# Side-chain swaps in a minibinder against a bacterial monooxygenase

The binder covered a surface of a bacterial antibiotic biosynthesis monooxygenase where a helix lay beside β-strands, presenting a mix of hydrophobic, polar and charged side chains.

Target sequence: MGVIRLTGTLTSTPDEVERVRAALCAHVSLTRAEPGCLSFDMTETAPGVFSVVECFADRAAFDAHQQRTRASDWWQVTGHMTRDFDPSEA

Starting binder, 68 residues: SNLTEEERNAIDNEIEWLIMVVQRDYRRIKRMLERIFGPGNEGAQRIIRRLRRIKDTIVRILRRLLRR

Predicted complex (target, then binder):
Amino acid sequence: MGVIRLTGTLTSTPDEVERVRAALCAHVSLTRAEPGCLSFDMTETAPGVFSVVECFADRAAFDAHQQRTRASDWWQVTGHMTRDFDPSEA
Amino acid sequence: SNLTEEERNAIDNEIEWLIMVVQRDYRRIKRMLERIFGPGNEGAQRIIRRLRRIKDTIVRILRRLLRR
């Protein structure tokens, strides 16, 4: 059961980008505190484009993270937005 | 006759994972073809467009399974 690594981008429209910026720090902090989160970095790398690099100890930790994310305030703000994610196992 | 919430979540987790993998593999093949043949190669671009249509169809089908 290898480490799960995910890289990618979340893209917001100009109308919504301030809401994403406002929710970002809490999402990062809560994710980093999750059991099995090895690392989680998300930053705005271009206006409205948020780049993520994340690592989880195994698939179960990643799945738990996804499930908690879908129930979170972060998902209320961002769940409908375009995601371009590249998962892998190591 | 009924899935528990936990079982439904597990199935949805697998479908979402598959969606991400299908999109990732399409992008990897596209990058490989463009690197080998150049981004302006029309033969490579025809292959890429056909793969994109296949990928879009698979993703669309999988997303319908999530919306129950």
């Amino acid at each position: 059961m290898g480490v799960i690594r995910l890289t990618g981008t979340l893209t917001s429209t100009p109308d919504e980008v301030e809401r994403v910026r406002a929710a970002l720090c809490a999402h990062v902090s809560l994710t980093r505190a999750e059991p099995g989160c090895l690392s989680f970095d998300m930053t705005e790398t271009a206006p409205g484009v948020f780049s993520v690099v994340e690592c989880f100890a195994d698939r179960a930790a990643f799945d738990a993270h996804q499930q908690r994310t879908r129930a979170s305030d972060w998902w209320q703000v961002t769940g409908h937005m375009t995601r371009d994610f590249d998962p892998s196992e190591a | 006759s009924n899935l528990t919430e936990e079982e439904r979540n597990a199935i949805d987790n697998e479908i979402e994972w598959l969606i991400m993998v299908v999109q990732r593999d399409y992008r990897r093949i596209k990058r490989m073809l463009e690197r080998i043949f150049g981004p302006g190669n029309e033969g490579a671009q025809r292959i890429i467009r056909r793969l994109r249509r296949i990928k879009d169809t698979i993703v669309r089908i999988l997303r319908r399974l999530l919306r129950r």

All structures and binding effects here came from computation, not from measurement. Each design was made from the best one so far, called the baseline, and compared with it. Swapped residues always belong to the binder, and the partners they touch belong to the target.

## Met20→Phe/Gln23→Met/Arg60→Glu

On the binder's first helix, Met20 lay against Phe62, Phe85 and Pro87. Gln23 had no steady partner, nor did Arg60 on the second helix. The predicted effect of these swaps on binding was positive, and all were kept.

The binder shifted, with Phe20 touching Ile4, Leu6, Phe62 and Pro87, and Met23 covering Phe85 and Pro87. Fuller hydrophobic packing probably helped, though no swap was isolated.

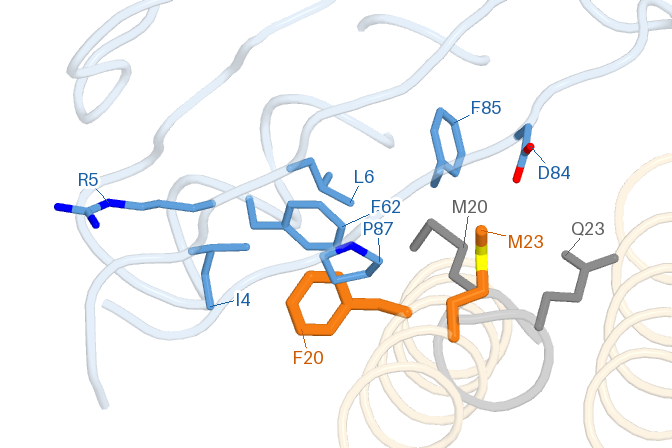
Met20→Phe/Gln23→Met near Ile4, Leu6, Phe62, Phe85 and Pro87, with old side chains gray, new ones orange and target residues blue. In every panel, a dashed line is a polar contact in that particular model; the text counts only contacts that most of the models share.

## Glu16→Leu/Arg24→Phe/Arg31→Lys

Glu16 hydrogen-bonded to Gln66 and formed a salt bridge with Arg70, Arg24 touched Pro87, and Arg31 had no lasting contact. The trio amounted to a large downgrade to predicted binding. No reliable placement emerged, perhaps partly because leucine cannot make glutamate's polar bonds.

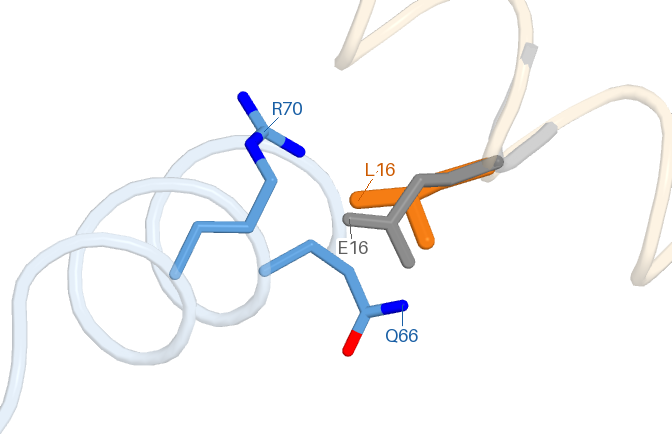
Glu16→Leu beside target Gln66 and Arg70.

## Arg27→Tyr

Arg27 formed a salt bridge with Asp86. Tyrosine here improved predicted affinity and joined the baseline. It rested on Asp86 and hydrogen-bonded to Asp84, while binder Arg31 took over the salt bridge. The binder thus seemed to gain a bond without sacrificing a charge pair.

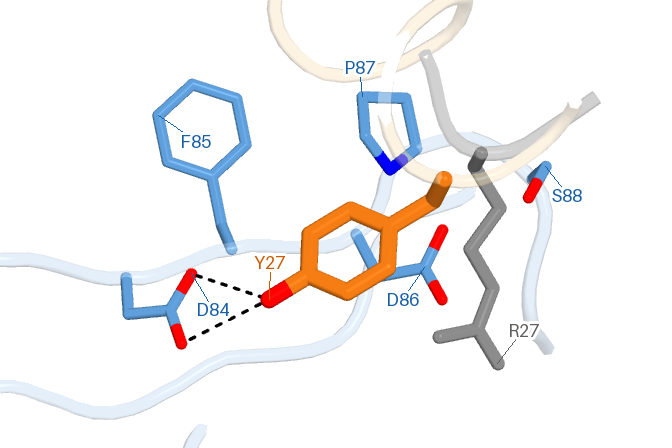
Arg27→Tyr beside target Asp84 and Asp86.

## Glu16→His/Phe20→Thr/Met23→Tyr

Glu16 held Gln66 and Arg70, while Phe20 and Met23 covered the hydrophobic patch around Pro87. The computed effect of replacing them was strongly unfavorable. The binder had no convincing position, plausibly because it lost both a charge pair and a large nonpolar ring.

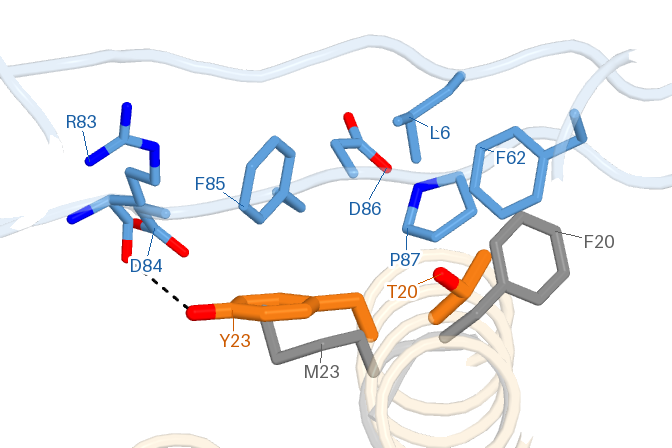
Phe20→Thr/Met23→Tyr near target Leu6, Phe62, Phe85 and Pro87.

## Met23→Val

Met23 leaned on Phe85 and Pro87. With valine, predicted affinity fell. Both contacts survived, but a short, branched side chain may have fitted less snugly or suited the helix less well.

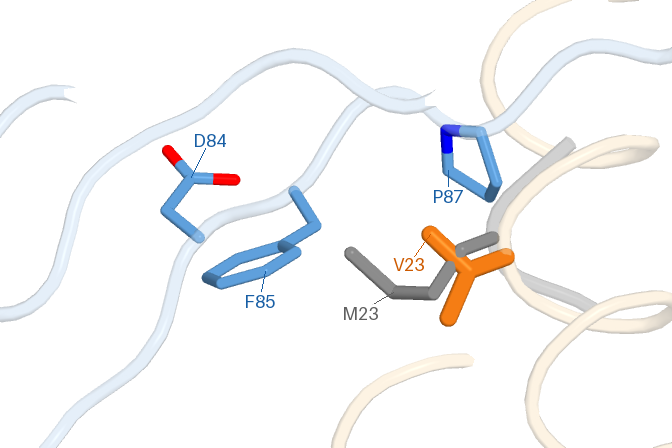
Met23→Val beside target Phe85 and Pro87.

## Ala10→Lys

Ala10 made no steady contact with the target. The Lys10 form was predicted to grip about as tightly and was not kept. Lysine found no partner either, which probably explained the indifference.

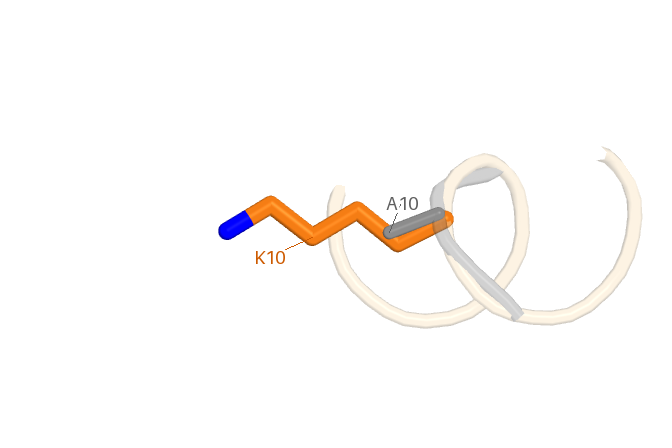
Ala10→Lys, with no target residue near enough to draw.

## Asp12→Trp

Asp12 rested against Arg70. The modelled effect of tryptophan on binding was strongly negative. It still touched Arg70, and binder Met23 and Lys55 gained contacts with Asp84. Contacts alone did not explain the drop, though removing a negative charge near arginine may have mattered.

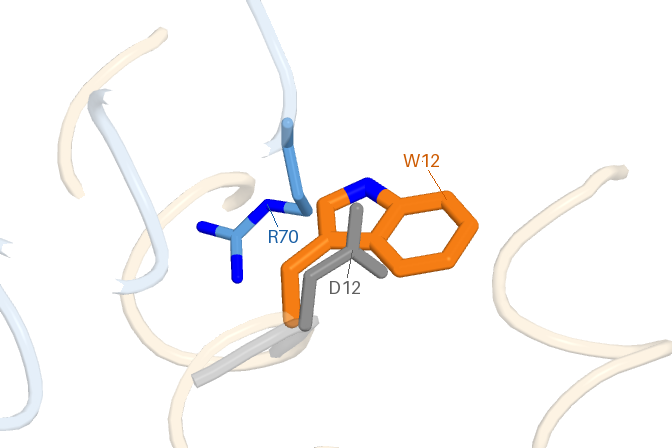
Asp12→Trp beside target Arg70.

## Phe20→Arg/Arg24→Gly/Arg31→Gln

Phe20 sat in the hydrophobic patch, Arg24 touched Pro87, and Arg31 paired with Asp86. This set was a severe downgrade to computed binding, leaving no dependable bound arrangement. Charge in the patch, a helix-loosening glycine and the lost salt bridge could each have contributed.

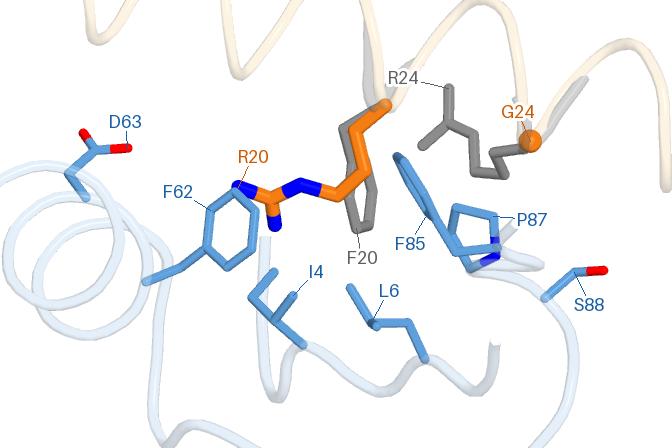
Phe20→Arg/Arg24→Gly near target Ile4, Leu6, Phe62 and Pro87.

## Asn9→Glu/Trp17→Phe/Tyr27→Arg

Asn9 touched Gln67, Trp17 spanned Met1, Ile4, Arg59 and Phe62, and Tyr27 engaged Asp84 and Asp86. These swaps greatly weakened predicted affinity, and the binder's placement became uncertain. Arg27 had allowed docking earlier, so suspicion fell on the smaller ring at 17, the new charge at 9, or the combination.

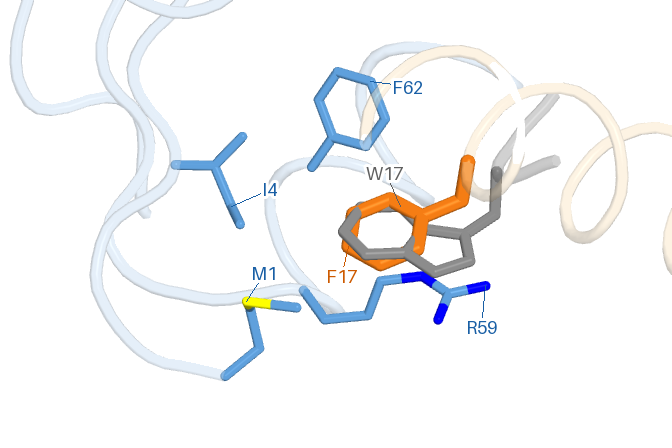
Trp17→Phe among target Met1, Ile4, Arg59 and Phe62.

## Met23→Gln

Met23 covered Phe85 and Pro87. Restoring the original glutamine was roughly neutral for predicted binding, and methionine stayed. Gln23 kept both contacts and hydrogen-bonded to the Phe85 backbone, while binder Lys55, Arg63 and Arg67 reached Asp84, Arg83 and His80, respectively. Reach seemed to matter more than hydrophobicity here, suggesting that Met23 contributed little to the first design's gain.

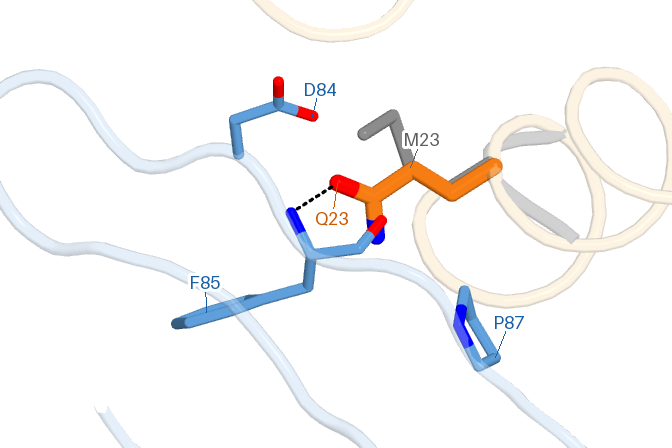
Met23→Gln beside target Phe85 and Pro87.

## Asn13→Tyr/Phe20→Trp/Met23→Val

Asn13 touched Asp63 and hydrogen-bonded to Arg70, while Phe20 and Met23 shared the hydrophobic patch. With these swaps, computed affinity fell steeply, and no trustworthy complex appeared. Valine had already hurt alone, and the larger rings may have added crowding.

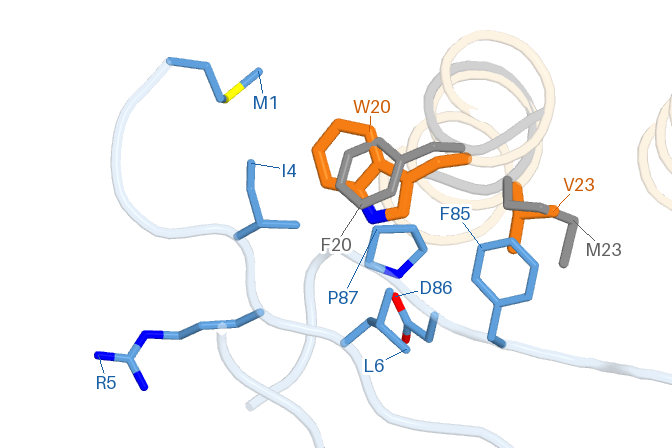
Phe20→Trp/Met23→Val near target Ile4, Leu6, Phe85 and Pro87.

## Glu16→Arg

Glu16 bonded to Gln66 and Arg70. The Arg16 form was predicted to grip far less tightly and could not be placed reliably. Reversing the charge probably turned attraction to Arg70 into repulsion.

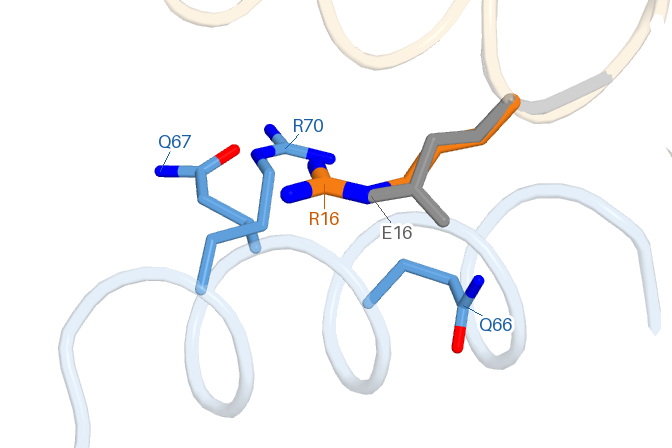
Glu16→Arg beside target Gln66, Gln67 and Arg70.

## Asn9→Ser

Asn9 lay against Gln67. The predicted effect of serine on binding was negative. Ser9 hydrogen-bonded to Gln67, but binder Asp12 lost touch with Arg70. The new bond apparently did not repay the lost packing.

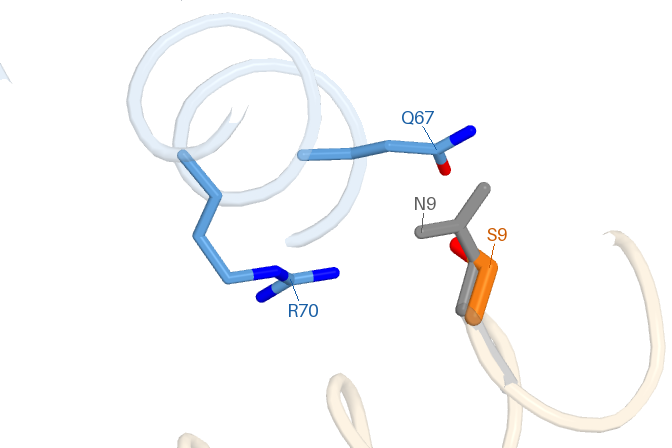
Asn9→Ser near target Gln67 and Arg70.

## Phe20→Arg

Phe20 nestled among Ile4, Leu6, Phe62 and Pro87. Arginine alone was a major downgrade to modelled binding, with no credible docking. The likely cause was the cost of stripping water from a charged group among nonpolar neighbors.

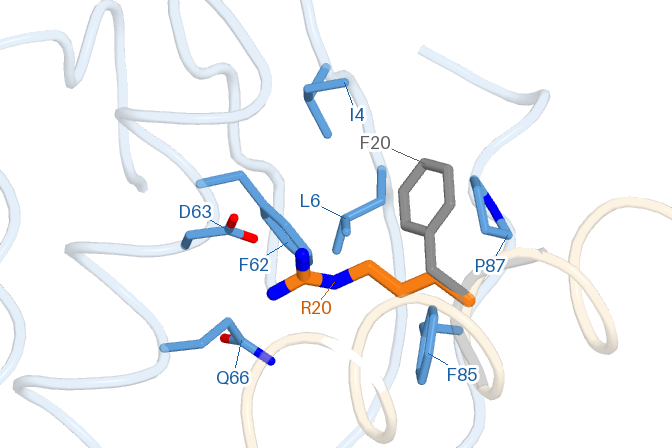
Phe20→Arg among target Ile4, Leu6, Phe62 and Pro87.

## Arg24→Trp

Arg24 rested on Pro87. Tryptophan sharply weakened predicted affinity. It still met Pro87, but binder Tyr27 lost Asp84 and Asp86, and binder Arg31 lost its salt bridge. The bulky ring may have pushed this end of the helix away from the acidic strand.

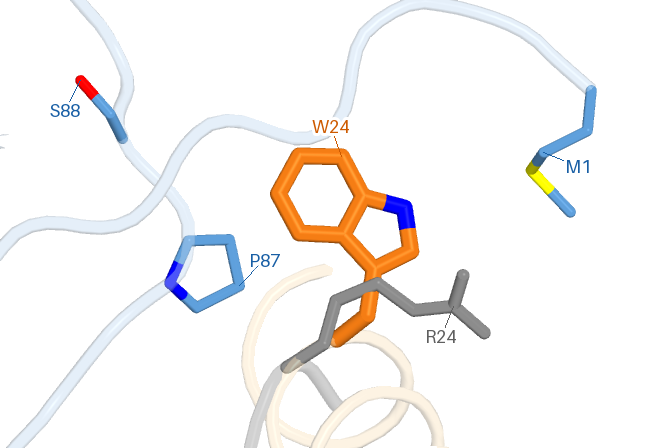
Arg24→Trp near target Met1, Pro87 and Ser88.

## Asp12→Ala/Met23→Phe/Arg24→Tyr

Asp12 touched Arg70, Met23 met Phe85 and Pro87, and Arg24 also met Pro87. The computed effect was highly unfavorable for binding. Ala12 and Tyr24 kept those partners, Phe23 traded Pro87 for Asp84, and binder Tyr27 and Arg63 gained Phe85 and Arg83, respectively. These contacts offered no clear explanation.

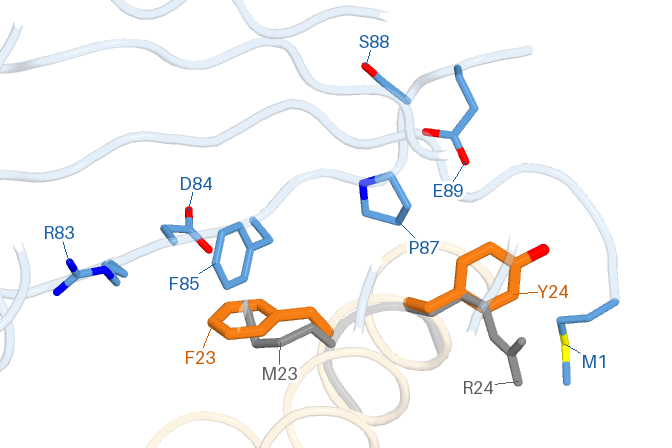
Met23→Phe/Arg24→Tyr near target Asp84, Phe85 and Pro87.

## Glu14→Asp/Ile19→Leu/Tyr27→His

Glu14 paired with Arg59, Ile19 touched Phe85, and Tyr27 engaged Asp84 and Asp86. With these swaps, expected affinity fell. Asp14 kept its salt bridge, but Leu19 left Phe85. His27 lay along Asp86, Pro87 and Ser88 without bonding to Asp84, and binder Arg31 lost Asp86. Any of these losses could have been responsible.

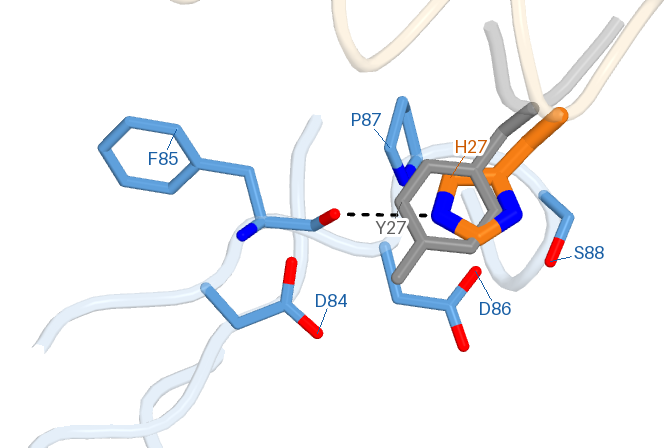
Tyr27→His near target Asp84, Asp86, Pro87 and Ser88.

## Asp12→Tyr

Asp12 sat against Arg70. The Tyr12 form was predicted to grip less tightly, although that contact remained. As with tryptophan, a neutral ring seemed a poor substitute for a small acid beside arginine.

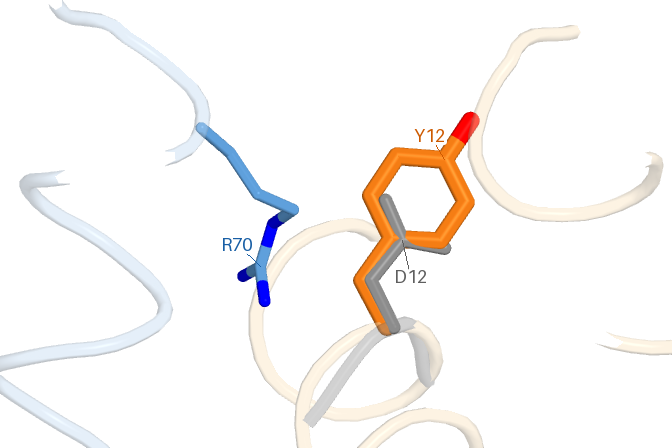
Asp12→Tyr beside target Arg70.

## Glu16→Asn

Glu16 made a hydrogen bond to Gln66 and a salt bridge with Arg70. The computed effect of asparagine on binding was strongly negative. Asn16 touched Gln66 and hydrogen-bonded to Arg70, but binder Asp12 and Asn13 both lost Arg70. Glutamate's charge and length probably held this network together.

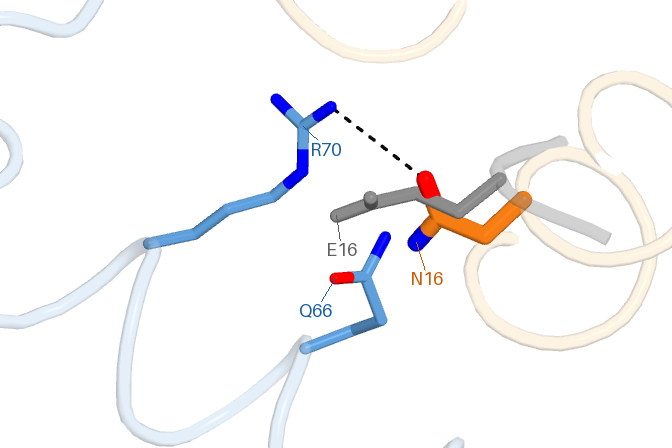
Glu16→Asn beside target Gln66 and Arg70.

## The final design and what the target favored

The best design carried Met20→Phe/Gln23→Met/Arg27→Tyr/Arg60→Glu. It was predicted to bind far better than the start, through a confidently modelled interface.

Final sequence: SNLTEEERNAIDNEIEWLIFVVMRDYYRIKRMLERIFGPGNEGAQRIIRRLRRIKDTIVEILRRLLRR

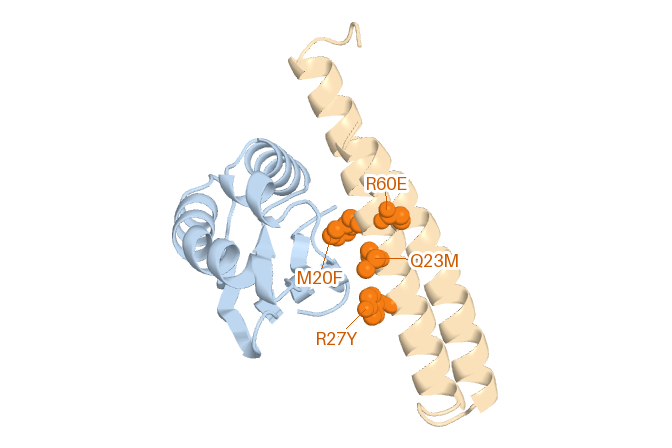
The final complex, with the target pale blue, the binder pale orange and side chains differing from the start as orange spheres.

The predictions favored a helix with a hydrophobic center and polar flanks. Centrally, binder Phe20 covered target Ile4, Leu6, Phe62 and Pro87. Binder Trp17 and Ile19 extended the packing, though neither was tested alone, and position 23 suited a long, flexible methionine or glutamine.

On one flank, target Arg70 favored the binder's acids, Glu16 and Asp12, and target Gln67 preferred asparagine to serine at position 9. Binder Asn13 and Glu14 added polar contacts whose separate worth was untested. On the other flank, target Asp84 and Asp86 were best served by binder Tyr27 with Arg31.

The predictions argued against arginine at binder position 20, reversed or missing charge at 16, aromatic rings at 12, valine at 23 and tryptophan at 24.